Researcher: The starting design is a nanobody against the HTH LytTR-type domain-containing protein of Arcticibacterium luteifluviistationis.

Target: MKILNQPKFLNQTEPSMISHLQASSNYTVLTMKNGKKLISAYHLKTFEILFSDEDFIRINRANLVNSSFIKRTVLSDHGIYIQLKNKEEILIPRRRKAMLQEKYPNLFTTSQTTL

Starting nanobody: QVQLVESGGGLVQAGDSLRLSCAASGRIPSQYIMAWFRQAPGKEREFVAAIIWGGDGAYYADSVRGRFTISKDNAKNTVNLRMNSLKSEDTAIYYCAATSNGFLDTNNPLDSVDYWGQGTQVTVSS

The predicted pose of the binder on its target:
């Protein structure tokens, strides 16, 4: 993969500028912290690997989120979700909760003791 | 080295449909993103639609979602834009565009697009 060989992208887009990445079919939409969007021909898994040394969390199959953009984790009638600083909500699937809680304990600051 | 040539523009009435075509010369690698942008007089080029050359993924600006359809024909080396329910605000020069690095910045096209066509005029009368 040649993402690292794209000088204008590398000079203009730091991982810290990204709020989250969303998979769509066989492309990825990168949403920037300022709300602007980049479209990428690369799969979400490529970015998960590329950003493995960054503070990104794979919340579910379709969402890779910059932890710095997470406002809180919320237990609601509709399940457990993260709320982003731009008020978007991303569901934490039941099967991923235990792993996410173990790997990222600070993500669950309000504790899910009633589960 | 990709050359892009648009066709299919013209004068139509509001509510009409129109189909634009973009013929590409040269080999197009699978990571290329092919796109349509448009520019009305006195305004900046704005994103319309994009499609991944090596895949099925299509992405649309909100102003055209549900009315326009981008498609491709890899065998004919073409990208098409079917425009339905045309409005006067769709009047613009429509440009075919390509990025070679697998990324498209829809807000800063001059910085992310590597190849532009010469454009085709679409005029929608009310």
């Amino acid at each position: 993969m040649k993402i690292l060989n794209q000088p204008k992208f590398l000079n203009q887009t730091e991982p810290s500028m990204i709020s989250h990445l969303q998979a769509s079919s066989n492309y990825t939409v990168l949403t920037m912290k300022n709300g602007k969007k980049l479209i990428s021909a690369y799969h979400l898994k490529t970015f998960e690997i590329l950003f493995s040394d960054e503070d990104f969390i794979r919340i579910n199959r379709a969402n890779l989120v910059n932890s710095s953009f997470i406002k809180r984790t919320v237990l609601s009638d509709h399940g457990i979700y993260i709320q982003l600083k731009n008020k978007e909500e991303i569901l934490i699937p039941r099967r991923r909760k235990a792993m996410l809680q173990e790997k990222y304990p600070n993500l669950f600051t309000t504790s899910q003791t009633t589960l | 080295q990709v050359q892009l040539v648009e066709s299919g523009g013209g004068l139509v009435q509001a509510g009409d449909s129109l189909r634009l075509s973009c013929a590409a010369s040269g080999r197009i690698p699978s990571q290329y993103i092919m796109a349509w942008f448009r520019q009305a007089p006195g305004k900046e080029r704005e994103f319309v639609a994009a499609i991944i050359w090596g895949g099925d993924g299509a992405y649309y600006a909100d102003s055209v979602r549900g009315r326009f359809t981008i498609s491709k024909d890899n065998a004919k080396n073409t990208v098409n834009l079917r425009m339905n329910s045309l409005k006067s605000e769709d009047t613009a020069i429509y440009y075919c565009a390509a990025t070679s690095n697998g990324f498209l910045d829809t807000n800063n096209p001059l910085d992310s697009v590597d190849y532009w066509g010469q454009g085709t005029q679409v005029t929608v009368s009310s």

How does it sit on the target?

Modeller: All structures and outcomes here are computed predictions, not measurements. Numbering runs sequentially along each chain, without an antibody scheme.

The nanobody's CDR3 loop follows the target strand from Lys36 to Ser40, with binder Gly102, Leu104 and Thr106 making hydrogen bonds along it. Binder Phe103 nestles among target Phe9, Ser40, Tyr42 and Phe47. Ile33 in CDR1, Tyr59 in CDR2 and the nanobody's own framework Phe47 gather around target Ile39, while CDR2 also reaches target Asn26 and Tyr27.

Researcher: What does isoleucine in place of Leu104 do in CDR3?

Modeller: It is predicted to destabilize the complex greatly. Leucine rests against target Ile39, and their backbones share a hydrogen bond. With isoleucine, no reliable pose emerges. Branching next to the backbone may suit this pairing poorly, even though the side chain stays hydrophobic.

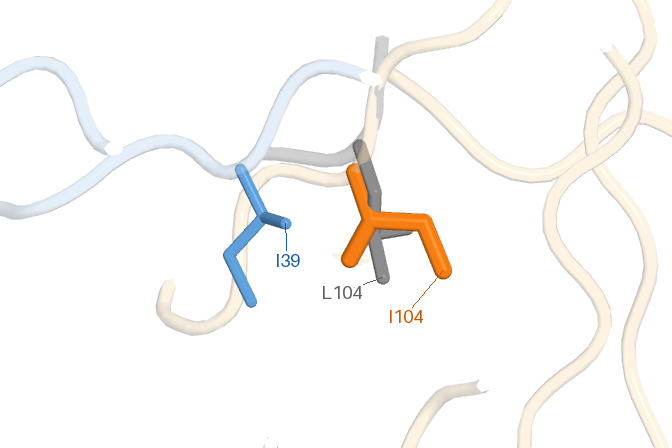
Isoleucine in place of Leu104 beside target Ile39, with the old side chain gray, the new one orange and the target blue. Here and below, any dashes link polar atoms that lie close in one sampled model; a bond that most other predictions lack is treated as absent in the text.

Researcher: And isoleucine in place of Thr106, further along the loop?

Modeller: That scores about level with the start, so it is not kept. Threonine hydrogen-bonds to the backbone of target Lys37 and touches Ile39. Isoleucine lies against both and pairs backbone to backbone with Lys37, to which binder Asn107 also gains a hydrogen bond. The added contacts bring no clear benefit.

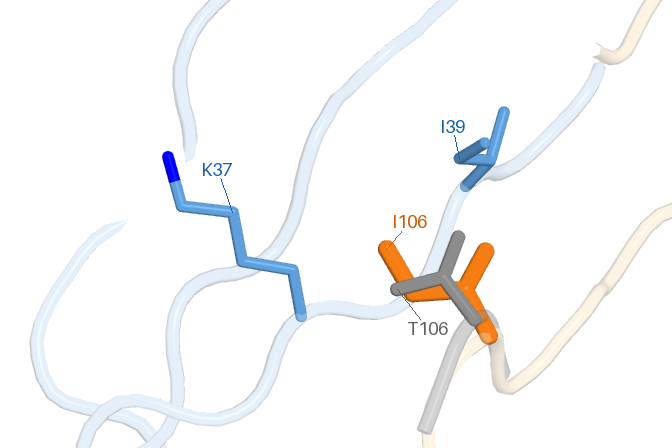
Isoleucine in place of Thr106, with target Lys37 and Ile39.

Researcher: How does leucine in place of Asn101 fare in CDR3?

Modeller: It scores below the starting design. Asparagine only grazes target Phe9 and Tyr42, yet the leucine variant cannot be placed with confidence. Those faint contacts do not explain the loss, though the position may prefer a polar residue.

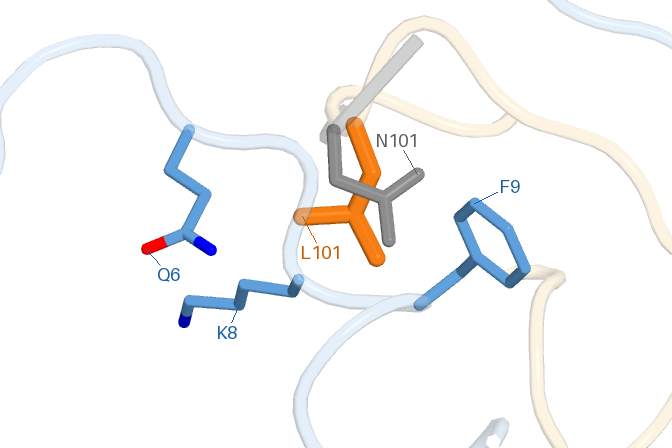
Leucine in place of Asn101, with target Gln6, Lys8 and Phe9.

Researcher: What about leucine in place of Gly57 in CDR2, with tryptophan in place of Asn108 in CDR3?

Modeller: Together they are predicted to impair binding severely. Gly57 makes a backbone hydrogen bond to target Asn26, and Asn108 brushes target Lys36. The variant has no dependable pose. Either larger side chain might crowd the interface, but their effects cannot be separated.

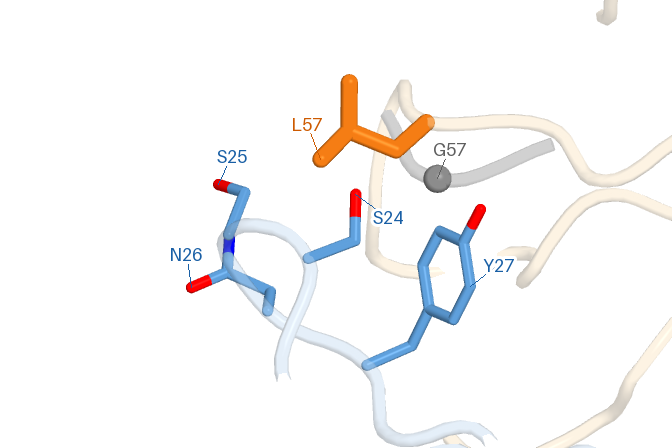
Leucine in place of Gly57, with target Ser24, Ser25, Asn26 and Tyr27.

Researcher: The next trial has methionine in place of Ala58 in CDR2 and phenylalanine in place of Asp105 in CDR3. What happens?

Modeller: The pair scores below the start, which remains the best design so far. Methionine keeps the backbone hydrogen bond to target Tyr27, and phenylalanine meets target Leu38 as aspartate does. Binder Phe103 even gains contact with that leucine, and Thr106 gains backbone pairing with target Lys37, so the contacts leave the decline unexplained.

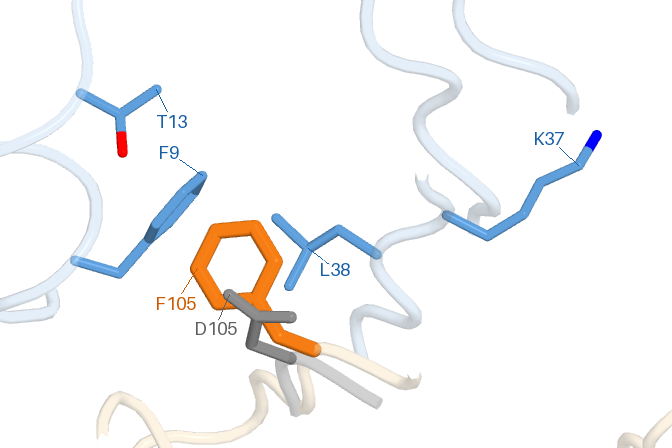
Phenylalanine in place of Asp105, with target Phe9, Thr13, Lys37 and Leu38.

Researcher: And valine in place of Ile52 in CDR2, with aspartate in place of Asn101?

Modeller: This is predicted to improve binding, and both mutations carry forward. The shorter valine still touches target Ala41 but loses Tyr27 in this model. Aspartate trades asparagine's glancing contacts for packing against target Pro7 and a hydrogen bond to the backbone of Lys8. Binder Ile33 also reaches target Ala41, and binder Ser112 gains a backbone hydrogen bond to target Lys8. Aspartate can accept hydrogen bonds where leucine's side chain cannot, which may explain the contrast at 101, but valine could contribute too.

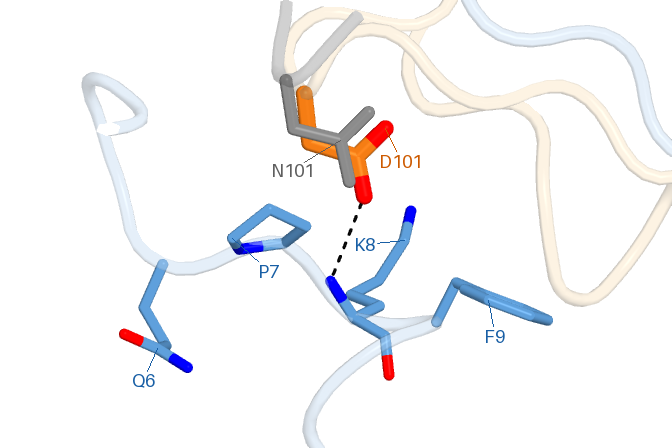
Aspartate in place of Asn101, with target Gln6, Pro7, Lys8 and Phe9.

Researcher: On that design, what comes of isoleucine in place of Thr106 with glutamate in place of Leu110, both in CDR3?

Modeller: They are predicted to stabilize the complex, giving a new best design so far. Isoleucine again pairs with the backbone of target Lys37 and rests against Lys37 and Ile39. Neither leucine nor glutamate at 110 has a lasting target contact. Since the isoleucine alone is neutral in the starting design, glutamate may help indirectly, but the background has changed too, so the credit is uncertain.

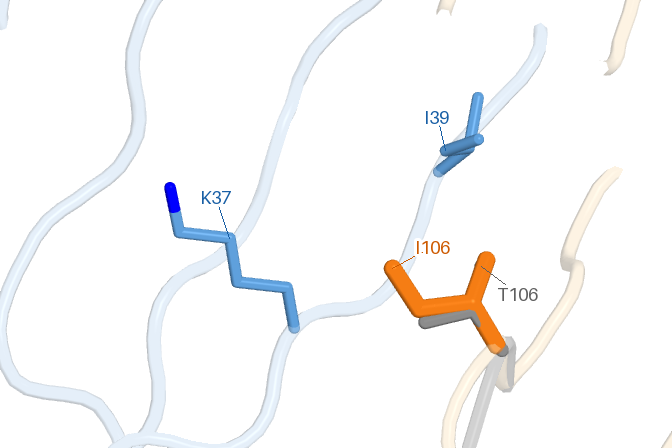
Isoleucine in place of Thr106, beside target Lys37 and Ile39.

Researcher: Staying in CDR3, how about glutamate in place of both Asn107 and Ser112?

Modeller: That variant scores below the best design so far. Asn107 lies against target Lys36 and hydrogen-bonds to the backbone of Lys37, whereas glutamate merely skims Lys36. Position 112 stays marginal, shifting from target Lys8 to Phe9 and Leu38. Losing asparagine's contacts is a plausible cost, and the nearby lysine yields no salt bridge in return.

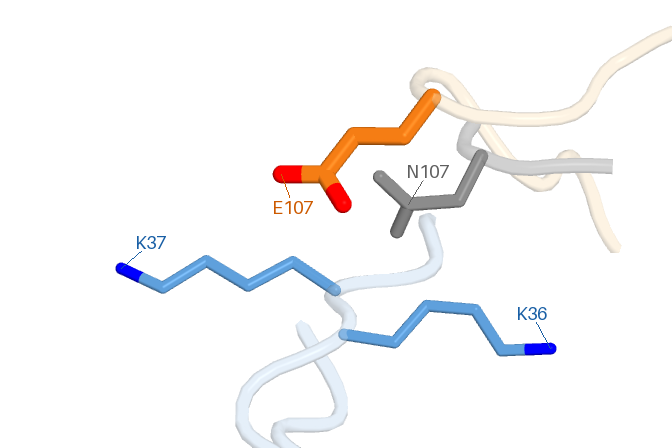
Glutamate in place of Asn107, with target Lys36 and Lys37.

Researcher: What follows from threonine in place of Phe103 and lysine in place of Ser112?

Modeller: They are predicted to destabilize the complex greatly, leaving no trustworthy pose. Phe103 by now contacts target Pro7, Phe9, Leu10, Ser40, Tyr42 and Phe47, a largely hydrophobic patch that small, polar threonine probably cannot cover. Ser112 only grazes target Lys8, though a lysine there might add repulsion.

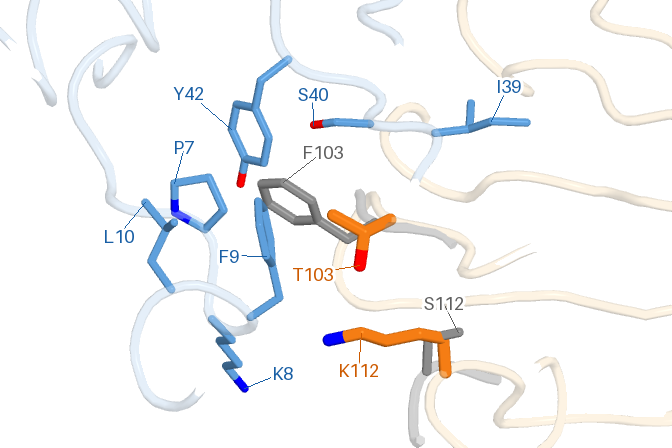
Threonine in place of Phe103 and lysine in place of Ser112, with target residues including Lys8, Phe9, Leu10 and Tyr42.

Researcher: And isoleucine in place of Tyr59 in CDR2, with aspartate in place of Asn108?

Modeller: The combination is predicted to impair binding. Tyrosine spans target Tyr27, Val29 and Ile39, while isoleucine misses Val29. Aspartate turns a faint contact with target Lys36 into a salt bridge. Elsewhere, binder Asp101 loses a backbone hydrogen bond to target Tyr42, and binder Ile106 loses its packing against target Lys37. The salt bridge apparently cannot offset these losses.

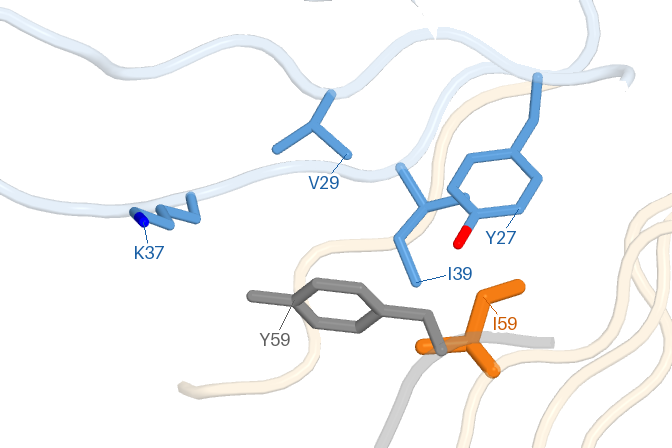
Isoleucine in place of Tyr59, with target Tyr27, Val29, Lys37 and Ile39.

Researcher: How does phenylalanine in place of Ala58 do, alongside methionine in place of Asp111 in CDR3?

Modeller: This trial scores below the best design so far. Position 58 retains its backbone hydrogen bond to target Tyr27, and 111 scarcely reaches target Lys8 before or after. The contacts offer no explanation, although removing a negative charge near that lysine could matter.

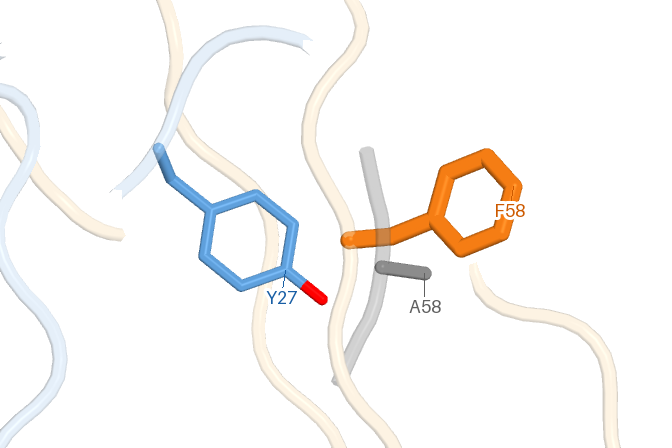
Phenylalanine in place of Ala58, with target Tyr27.

Researcher: What about leucine in place of Phe103 and valine in place of Leu104?

Modeller: They score far below the best design so far. Phe103's broad packing and Leu104's backbone pairing with target Ile39 give way to an uncertain pose, so hydrophobicity alone seems insufficient. Leucine lacks the flat aromatic ring, and valine branches near the backbone like the earlier isoleucine at 104. Either could be responsible.

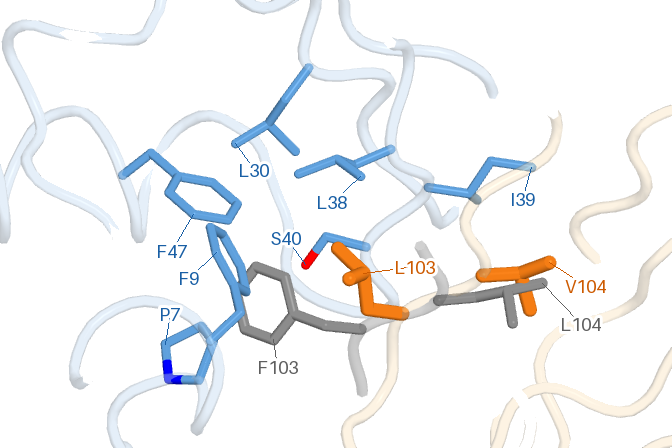
Leucine in place of Phe103 and valine in place of Leu104, with target residues including Phe9, Ile39, Ser40 and Phe47.

Researcher: And serine in place of Asp105 by itself?

Modeller: It scores above the best design so far and is carried forward. Serine touches target Leu38 just as aspartate does, while binder Asp101 gains a salt bridge with target Lys8. The gain belongs to this mutation, though the mechanism may be indirect: a small, uncharged side chain could let the loop settle more favorably.

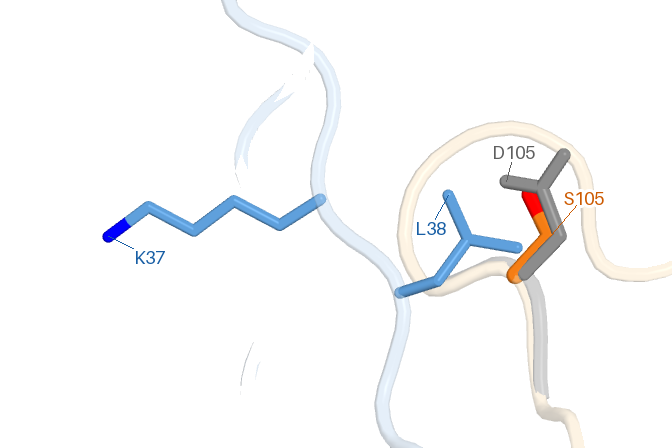
Serine in place of Asp105, with target Lys37 and Leu38.

Researcher: From there, what do glycine in place of Ala58 and lysine in place of Ser105 do?

Modeller: Predicted binding is essentially unchanged, and neither is kept. Glycine preserves the backbone hydrogen bond to target Tyr27, and lysine still meets target Leu38. Binder Asp101 and Asp114 both lose their salt bridges to target Lys8, suggesting that those bridges are dispensable or that something compensates.

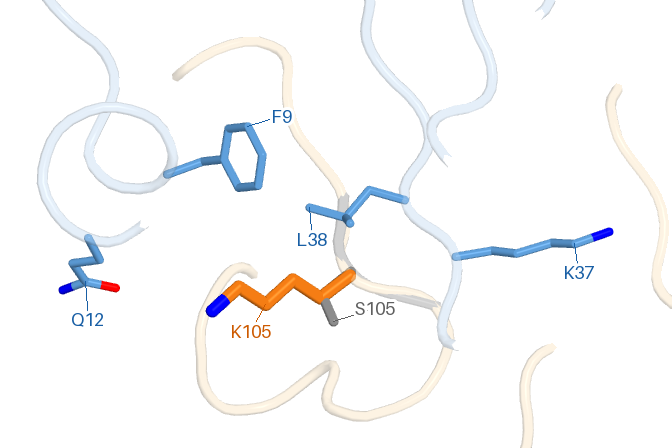
Lysine in place of Ser105, with target Phe9, Gln12, Lys37 and Leu38.

Researcher: How about valine in place of Ser105, with phenylalanine in place of Asp114 in CDR3?

Modeller: These are predicted to impair binding sharply. Ser105 contacts target Leu38 and Asp114 bridges to target Lys8, but the variant cannot be positioned reliably. Since the previous trial loses that bridge without clear cost, valine's branching or phenylalanine's bulk may be disturbing the loop.

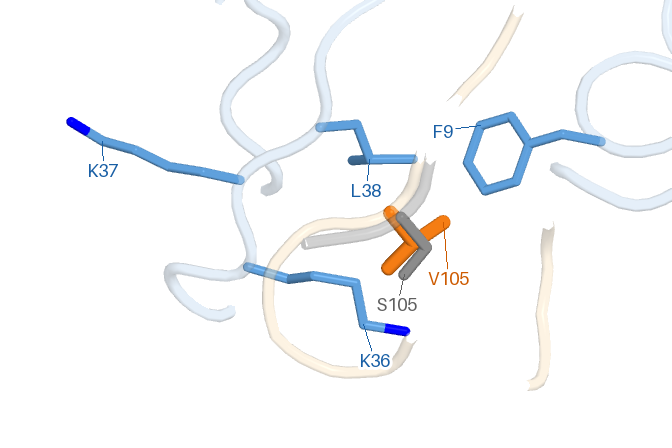
Valine in place of Ser105, with target Phe9, Lys36, Lys37 and Leu38.

Researcher: And glutamine in place of Phe103 with tyrosine in place of Leu104?

Modeller: The pair is predicted to destabilize the complex severely, and no convincing pose results. Glutamine would bring a polar amide to the hydrophobic patch around target Phe9, and tyrosine may be too large for leucine's place against target Ile39. Neither effect is isolated.

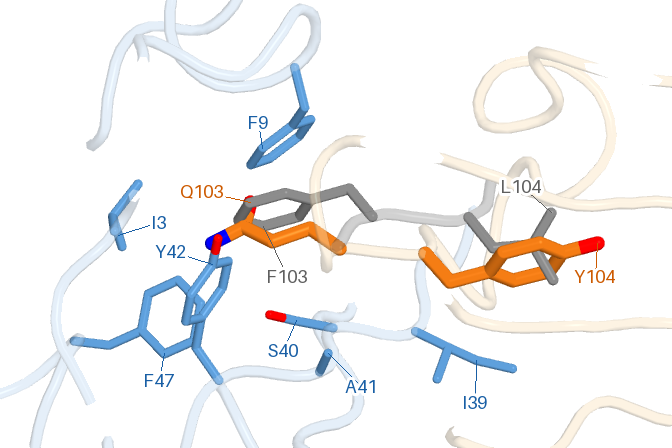
Glutamine in place of Phe103 and tyrosine in place of Leu104, laid onto the earlier design's pose, with target residues including Phe9, Ile39, Tyr42 and Phe47.

Researcher: Which design comes out best overall?

Modeller: The one with valine in place of Ile52, aspartate in place of Asn101, serine in place of Asp105, isoleucine in place of Thr106 and glutamate in place of Leu110. It scores far above the start, with a confidently predicted interface.

Final nanobody: QVQLVESGGGLVQAGDSLRLSCAASGRIPSQYIMAWFRQAPGKEREFVAAIVWGGDGAYYADSVRGRFTISKDNAKNTVNLRMNSLKSEDTAIYYCAATSDGFLSINNPEDSVDYWGQGTQVTVSS

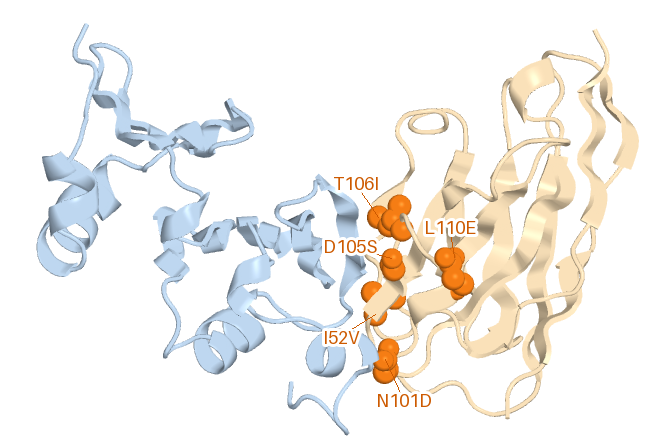
The whole final complex, with the target pale blue, the binder pale orange and side chains that differ from the start as orange spheres.

Researcher: So what does this target want from a binder?

Modeller: The predictions favor a CDR3 whose backbone pairs with target Lys37, Ile39 and Ala41, carrying aromatic Phe103 for the hydrophobic patch and leucine at 104. Binder Ile33, Phe47, Tyr59 and Ile106 complete the nonpolar cover over target Ile39. Around that core, they favor small, neutral serine at 105 and, on evidence from paired mutations, hydrogen-bonding aspartate at 101 and asparagine at 107.

They disfavor branching next to the backbone at 104, and every variant replacing Phe103 scores far lower, though always with a second mutation. Bulky residues at 57, 58, 108 and 114 likewise appear only in lower-scoring pairs. Salt bridges to the target's lysines seem secondary to preserving the backbone pairing and the close hydrophobic fit.